Designing a minibinder against pantothenate synthetase

The binder covers a patch of loops and neighbouring helices on pantothenate synthetase from Acidithiobacillus ferrooxidans. This surface offers exposed prolines, other nonpolar side chains, accessible backbone groups and several positive charges. All structures and binding outcomes here come from computer models, and none is measured.

Target sequence: MAIFKDIAGLRQWRQSLHGTLALVPTMGNLHEGHLALVRLAANRAEHVLVSIYVNPLQFGPGEDFANYPRTLDQDLQRLHEAGCQTVFTPDDGLMYPRGRQDISIVMPPRSLSKVLCGASRPGHFAGVCTVLSKLLHMVAPEILILGEKDYQQLRIVQQMVADLNLNVQVLPGPLQREADGLAYSSRNIYLNLAERQVAPLLAETLFDLARRSTNDAAVSDLAATGWERLERAGFLPEYLELRDAQTLQSLALPQPGARWFAAARLGQIRLIDNVIIS

Starting binder, 94 residues: MEEVIEAIRKAGEIGDNPLIAEGLIDDYENNDDESLSDDQKMVKLLRKAVKTFKKQQKAVKNDPEKAKEYKKLLKKLKKIFKKLKKKTGDDSDD

Structure prediction before any mutation:
Amino acid sequence: MAIFKDIAGLRQWRQSLHGTLALVPTMGNLHEGHLALVRLAANRAEHVLVSIYVNPLQFGPGEDFANYPRTLDQDLQRLHEAGCQTVFTPDDGLMYPRGRQDISIVMPPRSLSKVLCGASRPGHFAGVCTVLSKLLHMVAPEILILGEKDYQQLRIVQQMVADLNLNVQVLPGPLQREADGLAYSSRNIYLNLAERQVAPLLAETLFDLARRSTNDAAVSDLAATGWERLERAGFLPEYLELRDAQTLQSLALPQPGARWFAAARLGQIRLIDNVIIS
Amino acid sequence: MEEVIEAIRKAGEIGDNPLIAEGLIDDYENNDDESLSDDQKMVKLLRKAVKTFKKQQKAVKNDPEKAKEYKKLLKKLKKIFKKLKKKTGDDSDD
């Protein structure tokens, strides 16, 4: 396993490669959802690079940046066991050598970024676009793998890549779930036992709403029903919305291919999920 | 109006993530909701900024120089927010 900790070594390795390269960007604390993306990358490219970096520019005040789980040795072992042979582990000094106060930034498309998570997390998607643009220029992959768990992020990055004419294919990885339906997340480990028993109801609610999303069902009525169900279970919902999968515009009536989006707090943990409707 | 934008940027410069301020300002400057007046759009910005920077104030309280300047900026934003809420008839809680 090769571990790159500087740009010069990474670029020298990249220049020596023959064949296609897929990048799987992560913030570490790897779980089965990340390993599924690595396996997808290995099926679609001759070479796979995983990056591990907790980006300070995508965390807001009162968010868990300082407490975000950092398990590099365990992450490297899981990647080794999954057959990944190359990892990029930059630190803040490498990523932001002049600090973060006066740097060039990449802003997301406004219509995609000001809704859902972006409504309550100012600057978040600018931080995402900025770090991914840096990684794409450092690595120069043919394929960028992003999971559908963070669907809004996926859409924003797809449009950023198109708008900036970046020579990379953004390949979505299907959302991965624990046996009880709870979406994999690095933060799931912080749910206490009682919370962990309740957490799968987020996904169950979304799947139920998806089944009920017939062409003449009022989205506002469905959302109200799902919201109440989450509250009774002990969640503090932030949003529960049906939106167009490409534009993320609100829908009054279901349309094939639309997606239900949810964010809700359970105890101190914010959980997100999304489910496509047929 | 310009004094609000300047205060928000300065508050962002004091914090650890300057993109927070830029995100808030970008949302305001590109708000195309024609049902809202300019003052109503500014109230929306100020509500988000005050809420966001109250959280950030807690994060910088262990640096006396940052905490002092930050307190001054947040007080200025809150004062303008209160005045503009009254001007627009917005009685909603922040």

At the start, a binder loop hydrogen-bonds to target L57, F59, R100 and Q101. The binder's second helix runs across the patch to target R110, and its third helix rests on target P61. Each step makes one or more replacements in the working design, the best so far, and is compared with it.

1. What happens when P18Q and L19G change the start of the second helix? Result: a predicted loss, and neither is kept. Binder P18 lies against target R100 and Q101, while L19 nestles among target L57, I105 and A126. Glycine removes that nonpolar side chain, and glutamine gives up proline's rigidity. Either could matter, but the variant has no reliable placement to inspect.

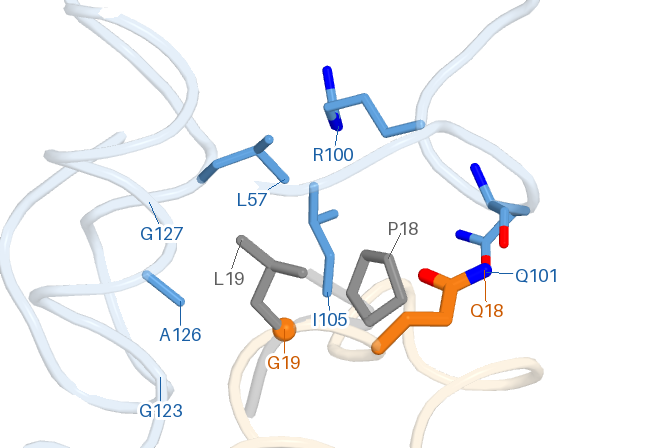
P18Q and L19G laid onto the earlier pose near target L57, R100, Q101 and I105, with old side chains gray, new ones orange and target residues blue. These views use one predicted model apiece and draw its polar contacts as dashes; the text counts only contacts that most of the models share.

2. How does I20M, a more flexible nonpolar side chain in the second helix, fare? Result: computed binding is about level, so I20 stays. Both side chains touch target P61. The binder's loop trades some contacts for others, with D16 gaining a salt bridge to target R100 and N17 losing its hydrogen bond to target L57.

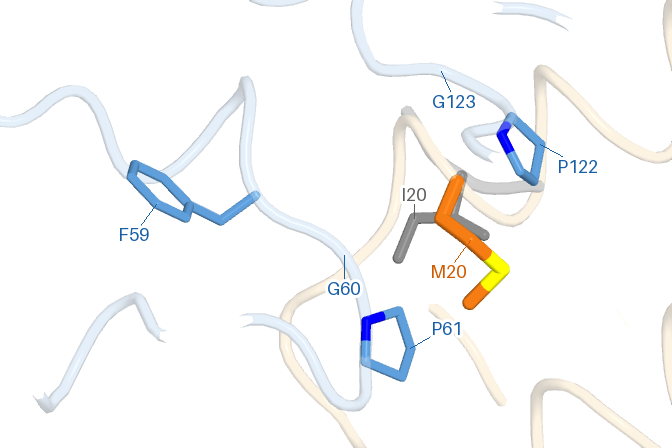
I20M beside target F59, P61 and P122.

3. What follows from E13L in the first helix together with G23A in the second? Result: a predicted gain, and both enter the working design. E13 only grazes target Q101, whereas L13 rests against it and forms a backbone hydrogen bond. G23 brushes target G123, whereas A23 reaches target P122. Binder D16 also gains a salt bridge to target R100, while G15 loses its bond to target Q101. Added packing and alanine's preference for helices may help, but the credit cannot be divided.

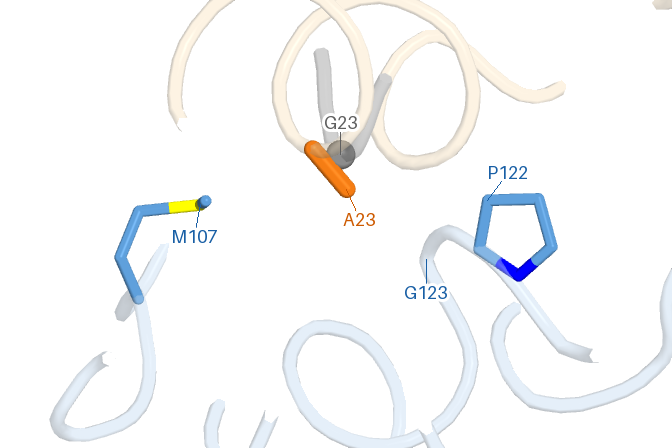
G23A near target M107, P122 and G123.

4. Suppose the second helix takes A23G and L24F: what then? Result: computed binding goes down sharply, and both are dropped. Binder A23 and L24 each lean on target P122, and the variant cannot be placed with confidence. Glycine may loosen the helix, or phenylalanine may be too bulky beside the proline.

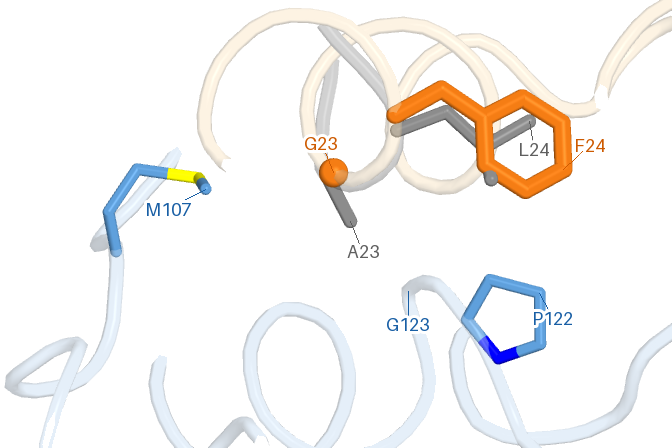
A23G and L24F facing target M107, P122 and G123.

5. What about D26E in the second helix, paired with K55L in the third? Result: the pair underperforms in silico and is set aside. Binder D26 touches target M107 and forms a salt bridge with target R110, while K55 lies against target P61. Glutamate keeps the charge but carries it farther out, and leucine removes a charge. The new contacts are uncertain, and this step alone cannot separate the two effects.

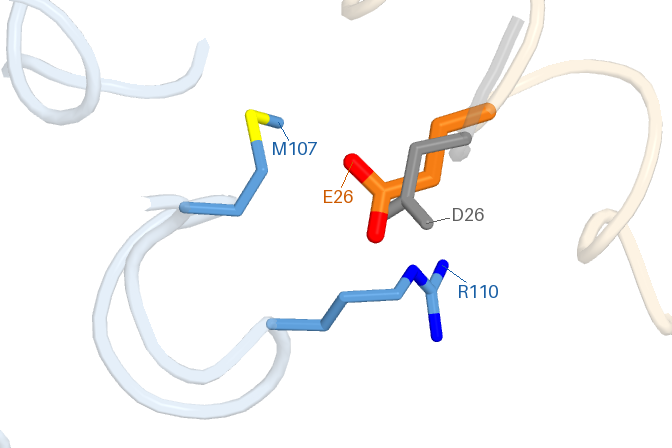
D26E beside target M107 and R110.

6. How does the interface respond to D26Q and D27Q, which neutralize adjacent acids in the second helix? Result: a large predicted loss, so both aspartates remain. Binder D26 pairs with target R110, and D27 sits just within reach of target K114. No dependable pose emerges for the variant. Since glutamine cannot form a salt bridge, a reasonable inference is that this positive edge of the target favors negative charge.

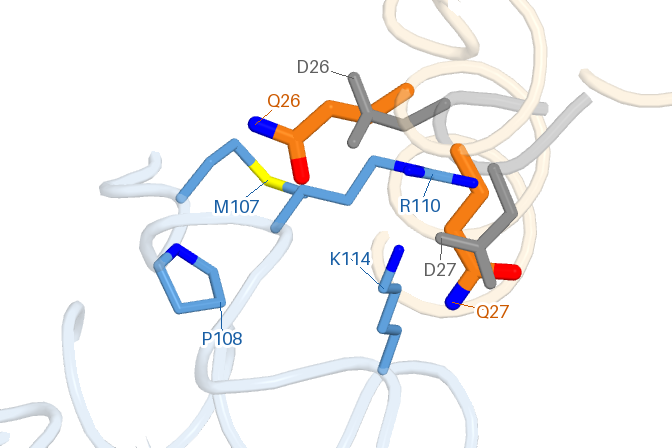
D26Q and D27Q near target M107, R110 and K114.

7. What do L13T and P18E do on either side of the binder's contact loop? Result: computed binding goes down steeply, and the working design stands. Binder L13 and P18 both touch target Q101, and P18 also meets target R100. A glutamate near an arginine might seem attractive, but no trustworthy arrangement shows such a pair. Losing the proline's shape or the leucine's packing could be responsible.

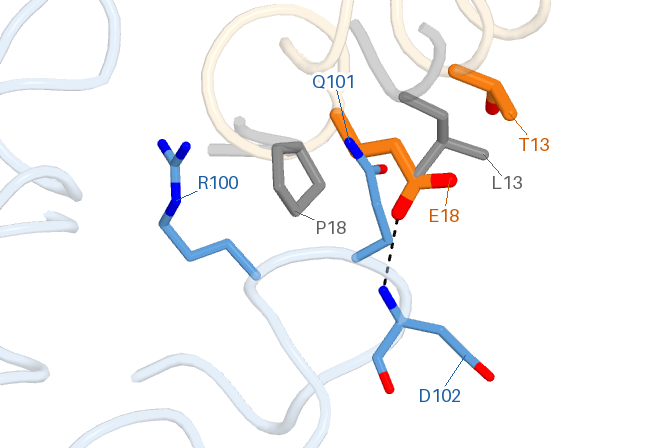
L13T and P18E around target R100, Q101 and D102.

8. Does K66D, a charge reversal in the fourth helix, make a difference? Result: it underperforms by a wide margin in silico and is discarded. Binder K66 has no consistent contact with the target, and the variant's position is unresolved, so contacts do not explain this. Aspartate may disturb the helix or the binder's own charge balance.

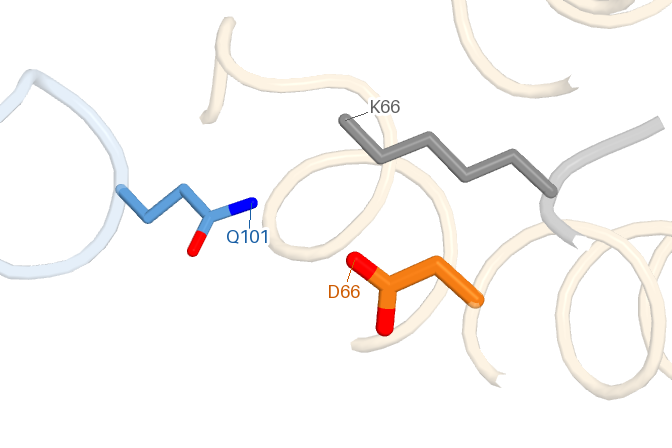
K66D, with target Q101 in view.

9. What comes of E22V, exchanging an acid for a small branched side chain in the second helix? Result: computed binding goes up, and V22 is carried forward. E22 lies against target I105, whereas V22 meets target M107. Both target residues are nonpolar, which plausibly suits valine better than a charged group. The gain comes even though binder L13 loses its packing with target Q101 and D16 its salt bridge to target R100.

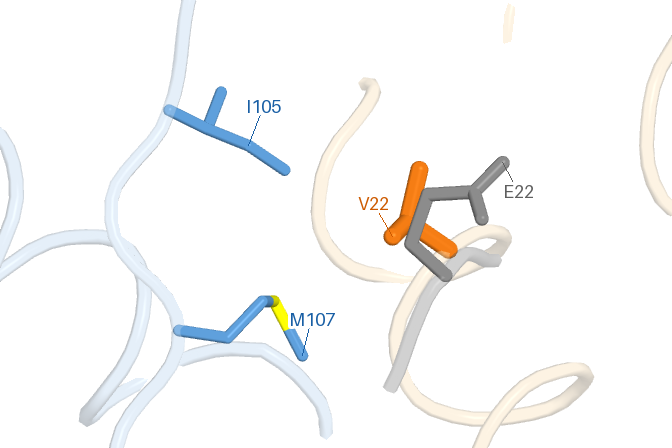
E22V next to target I105 and M107.

10. What if L19F puts an aromatic ring near the start of the second helix? Result: the predicted loss is large, and leucine stays. Binder L19 fits among target L57, I105 and A126, while the phenylalanine variant finds no convincing pose. Both side chains are nonpolar, so the likely issue is size or shape.

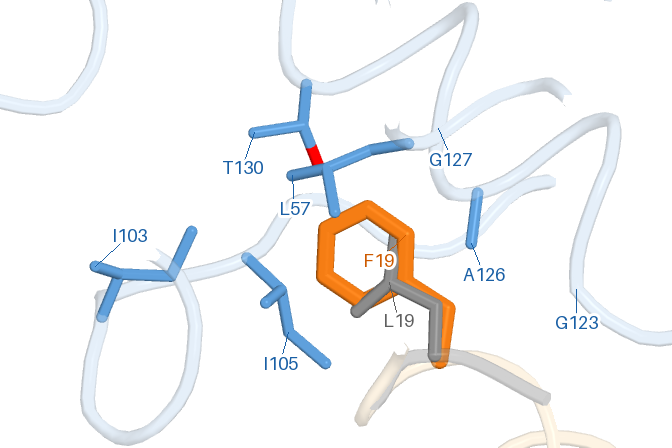
L19F among target L57, I105, A126 and T130.

11. How do two larger side chains, A23V and D26Y, fare along the same helix? Result: they greatly underperform in silico, and neither is retained. A23 by now only skims the target, whereas V23 presses on target M107 and G123. Y26 touches target M107 and R110 but lacks aspartate's salt bridge. Binder D27 and N30 form new bonds with target R110, while V22 loses target M107. The new contacts apparently fail to offset crowding or the loss of the original charge pair.

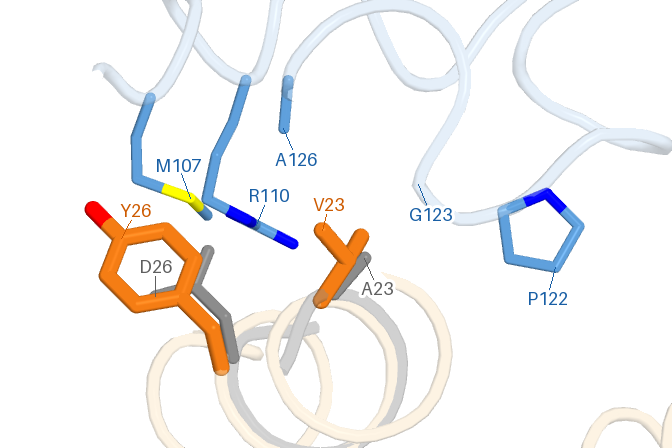
A23V and D26Y against target M107, R110 and G123.

12. What is the effect of G15P in the loop with N30S in the second helix? Result: a predicted loss, leaving the working design unchanged. Binder G15, which again has its backbone hydrogen bond to target Q101, gives way to a proline with no lasting contact. S30 touches target R110 as N30 does and adds a hydrogen bond, and other contacts appear, including binder T52 with target P122. Proline may restrict a loop that needs glycine's freedom, though serine's part is not isolated.

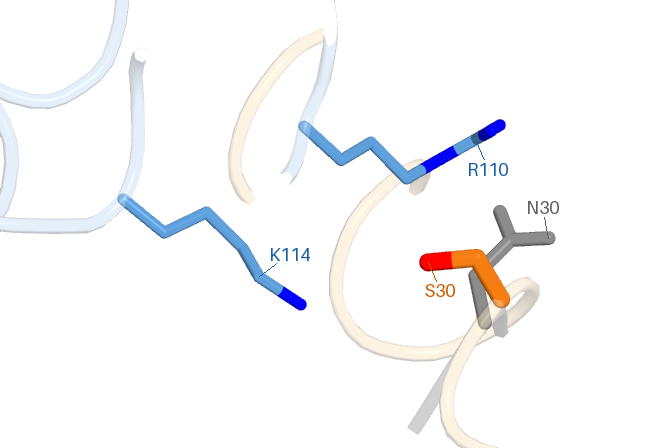
N30S near target R110 and K114.

13. Where do L19K and D26H, both in the second helix, take the design? Result: computed binding goes far down, and both are rejected. Lysine brings a charge to the position facing nonpolar target L57, I105 and A126. Histidine removes the negative partner of target R110. Either is a plausible cause, but the modelled complex is too uncertain to show new contacts.

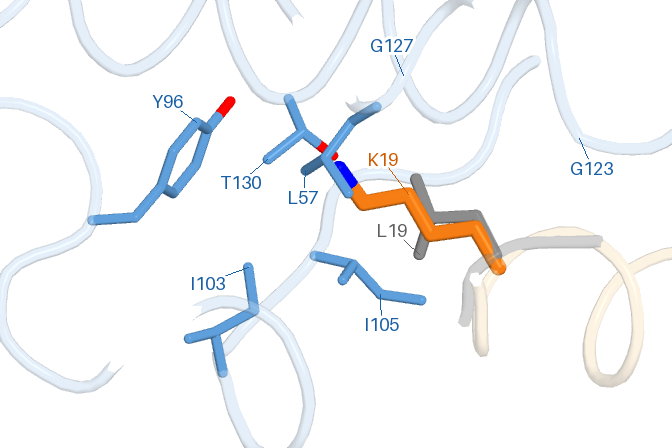
L19K laid onto the earlier pose near target L57, I105 and T130.

14. What does K55L do by itself? Result: essentially no predicted change, so it is not adopted here. Lysine and leucine both rest on target P61 from the third helix, presumably through their hydrocarbon portions. This points toward D26E as the source of the loss in step 5, although the working design has since acquired V22.

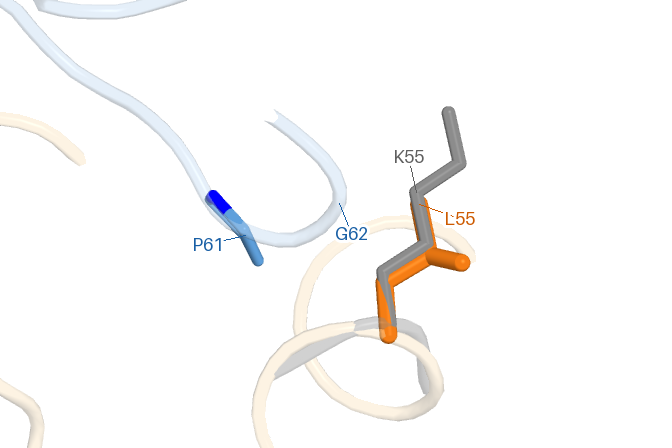
K55L beside target P61 and G62.

15. And what of Y70N with K76F, in the fourth helix? Result: the variant outperforms the working design in silico and takes its place. Neither position keeps contact with the target before or after, so the interface offers no explanation. An effect on the binder's own fold is possible, and neither replacement can be credited alone.

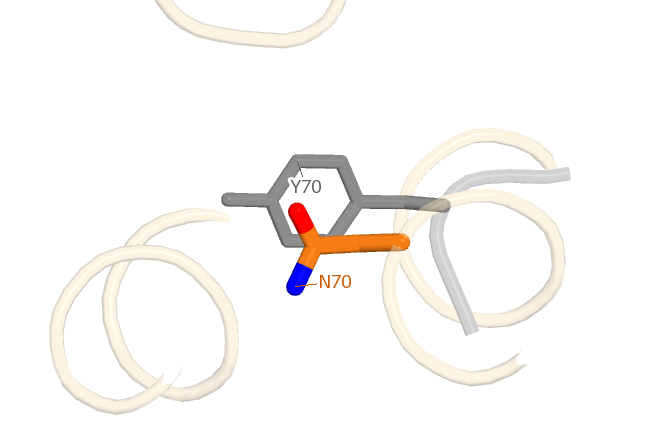
Y70N, with no target residue close enough to be drawn.

16. What happens when L13K in the first helix accompanies K55L in the third? Result: a predicted gain, and both are kept. Binder position 13 only grazes target Q101, whether it holds leucine or lysine. L55 keeps the contact with target P61 and extends it to target G62. Because K55L alone makes little difference in step 14, the gain may depend on K13, on the pairing, or on the altered fourth helix.

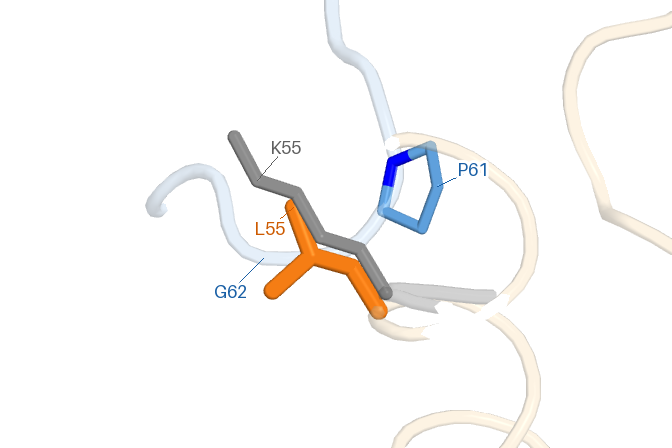
K55L alongside target P61 and G62.

The design from step 16 is the best overall, with a large predicted gain over the start. It carries E13K, E22V, G23A, K55L, Y70N and K76F, and its interface is modelled with confidence.

Final sequence: MEEVIEAIRKAGKIGDNPLIAVALIDDYENNDDESLSDDQKMVKLLRKAVKTFKLQQKAVKNDPEKAKENKKLLKFLKKIFKKLKKKTGDDSDD

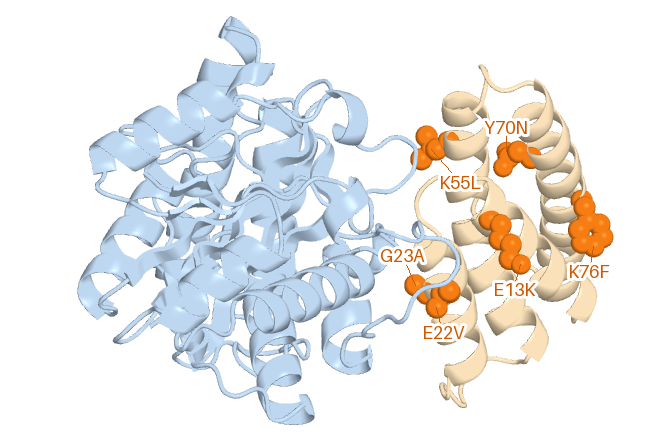
The whole final complex, with the target pale blue, the binder pale orange and side chains that differ from the start as orange spheres.

So what does this target want from a binder? The predictions favor a loop of G15, D16 and N17 that hydrogen-bonds to target Q101, R100 and the backbone of L57 and F59. They favor following it with proline at 18 and leucine at 19, the latter seated among target L57, I105 and A126. Farther along the binder, they favor small nonpolar side chains, valine at 22 and alanine at 23, and an aspartate at 26 to pair with target R110, which binder N30 also touches. The evidence for 18, 23 and 26 comes only from paired replacements.

The target's prolines are covered as well: binder I20 and L24 lie on target P122, and binder T52, L55 and Q56 on target P61. Binder K48 adds a hydrogen bond to the backbone of target A119.

The clearest things to avoid in the binder are phenylalanine at 19 and aspartate at 66, each a large predicted loss alone. Paired replacements also caution against glycine or lysine at 19, proline at 15, extra bulk at 23 or 24, and replacing P18 or D26. In these models, extra contacts do not guarantee a gain, and positions away from the interface can shift computed binding in either direction.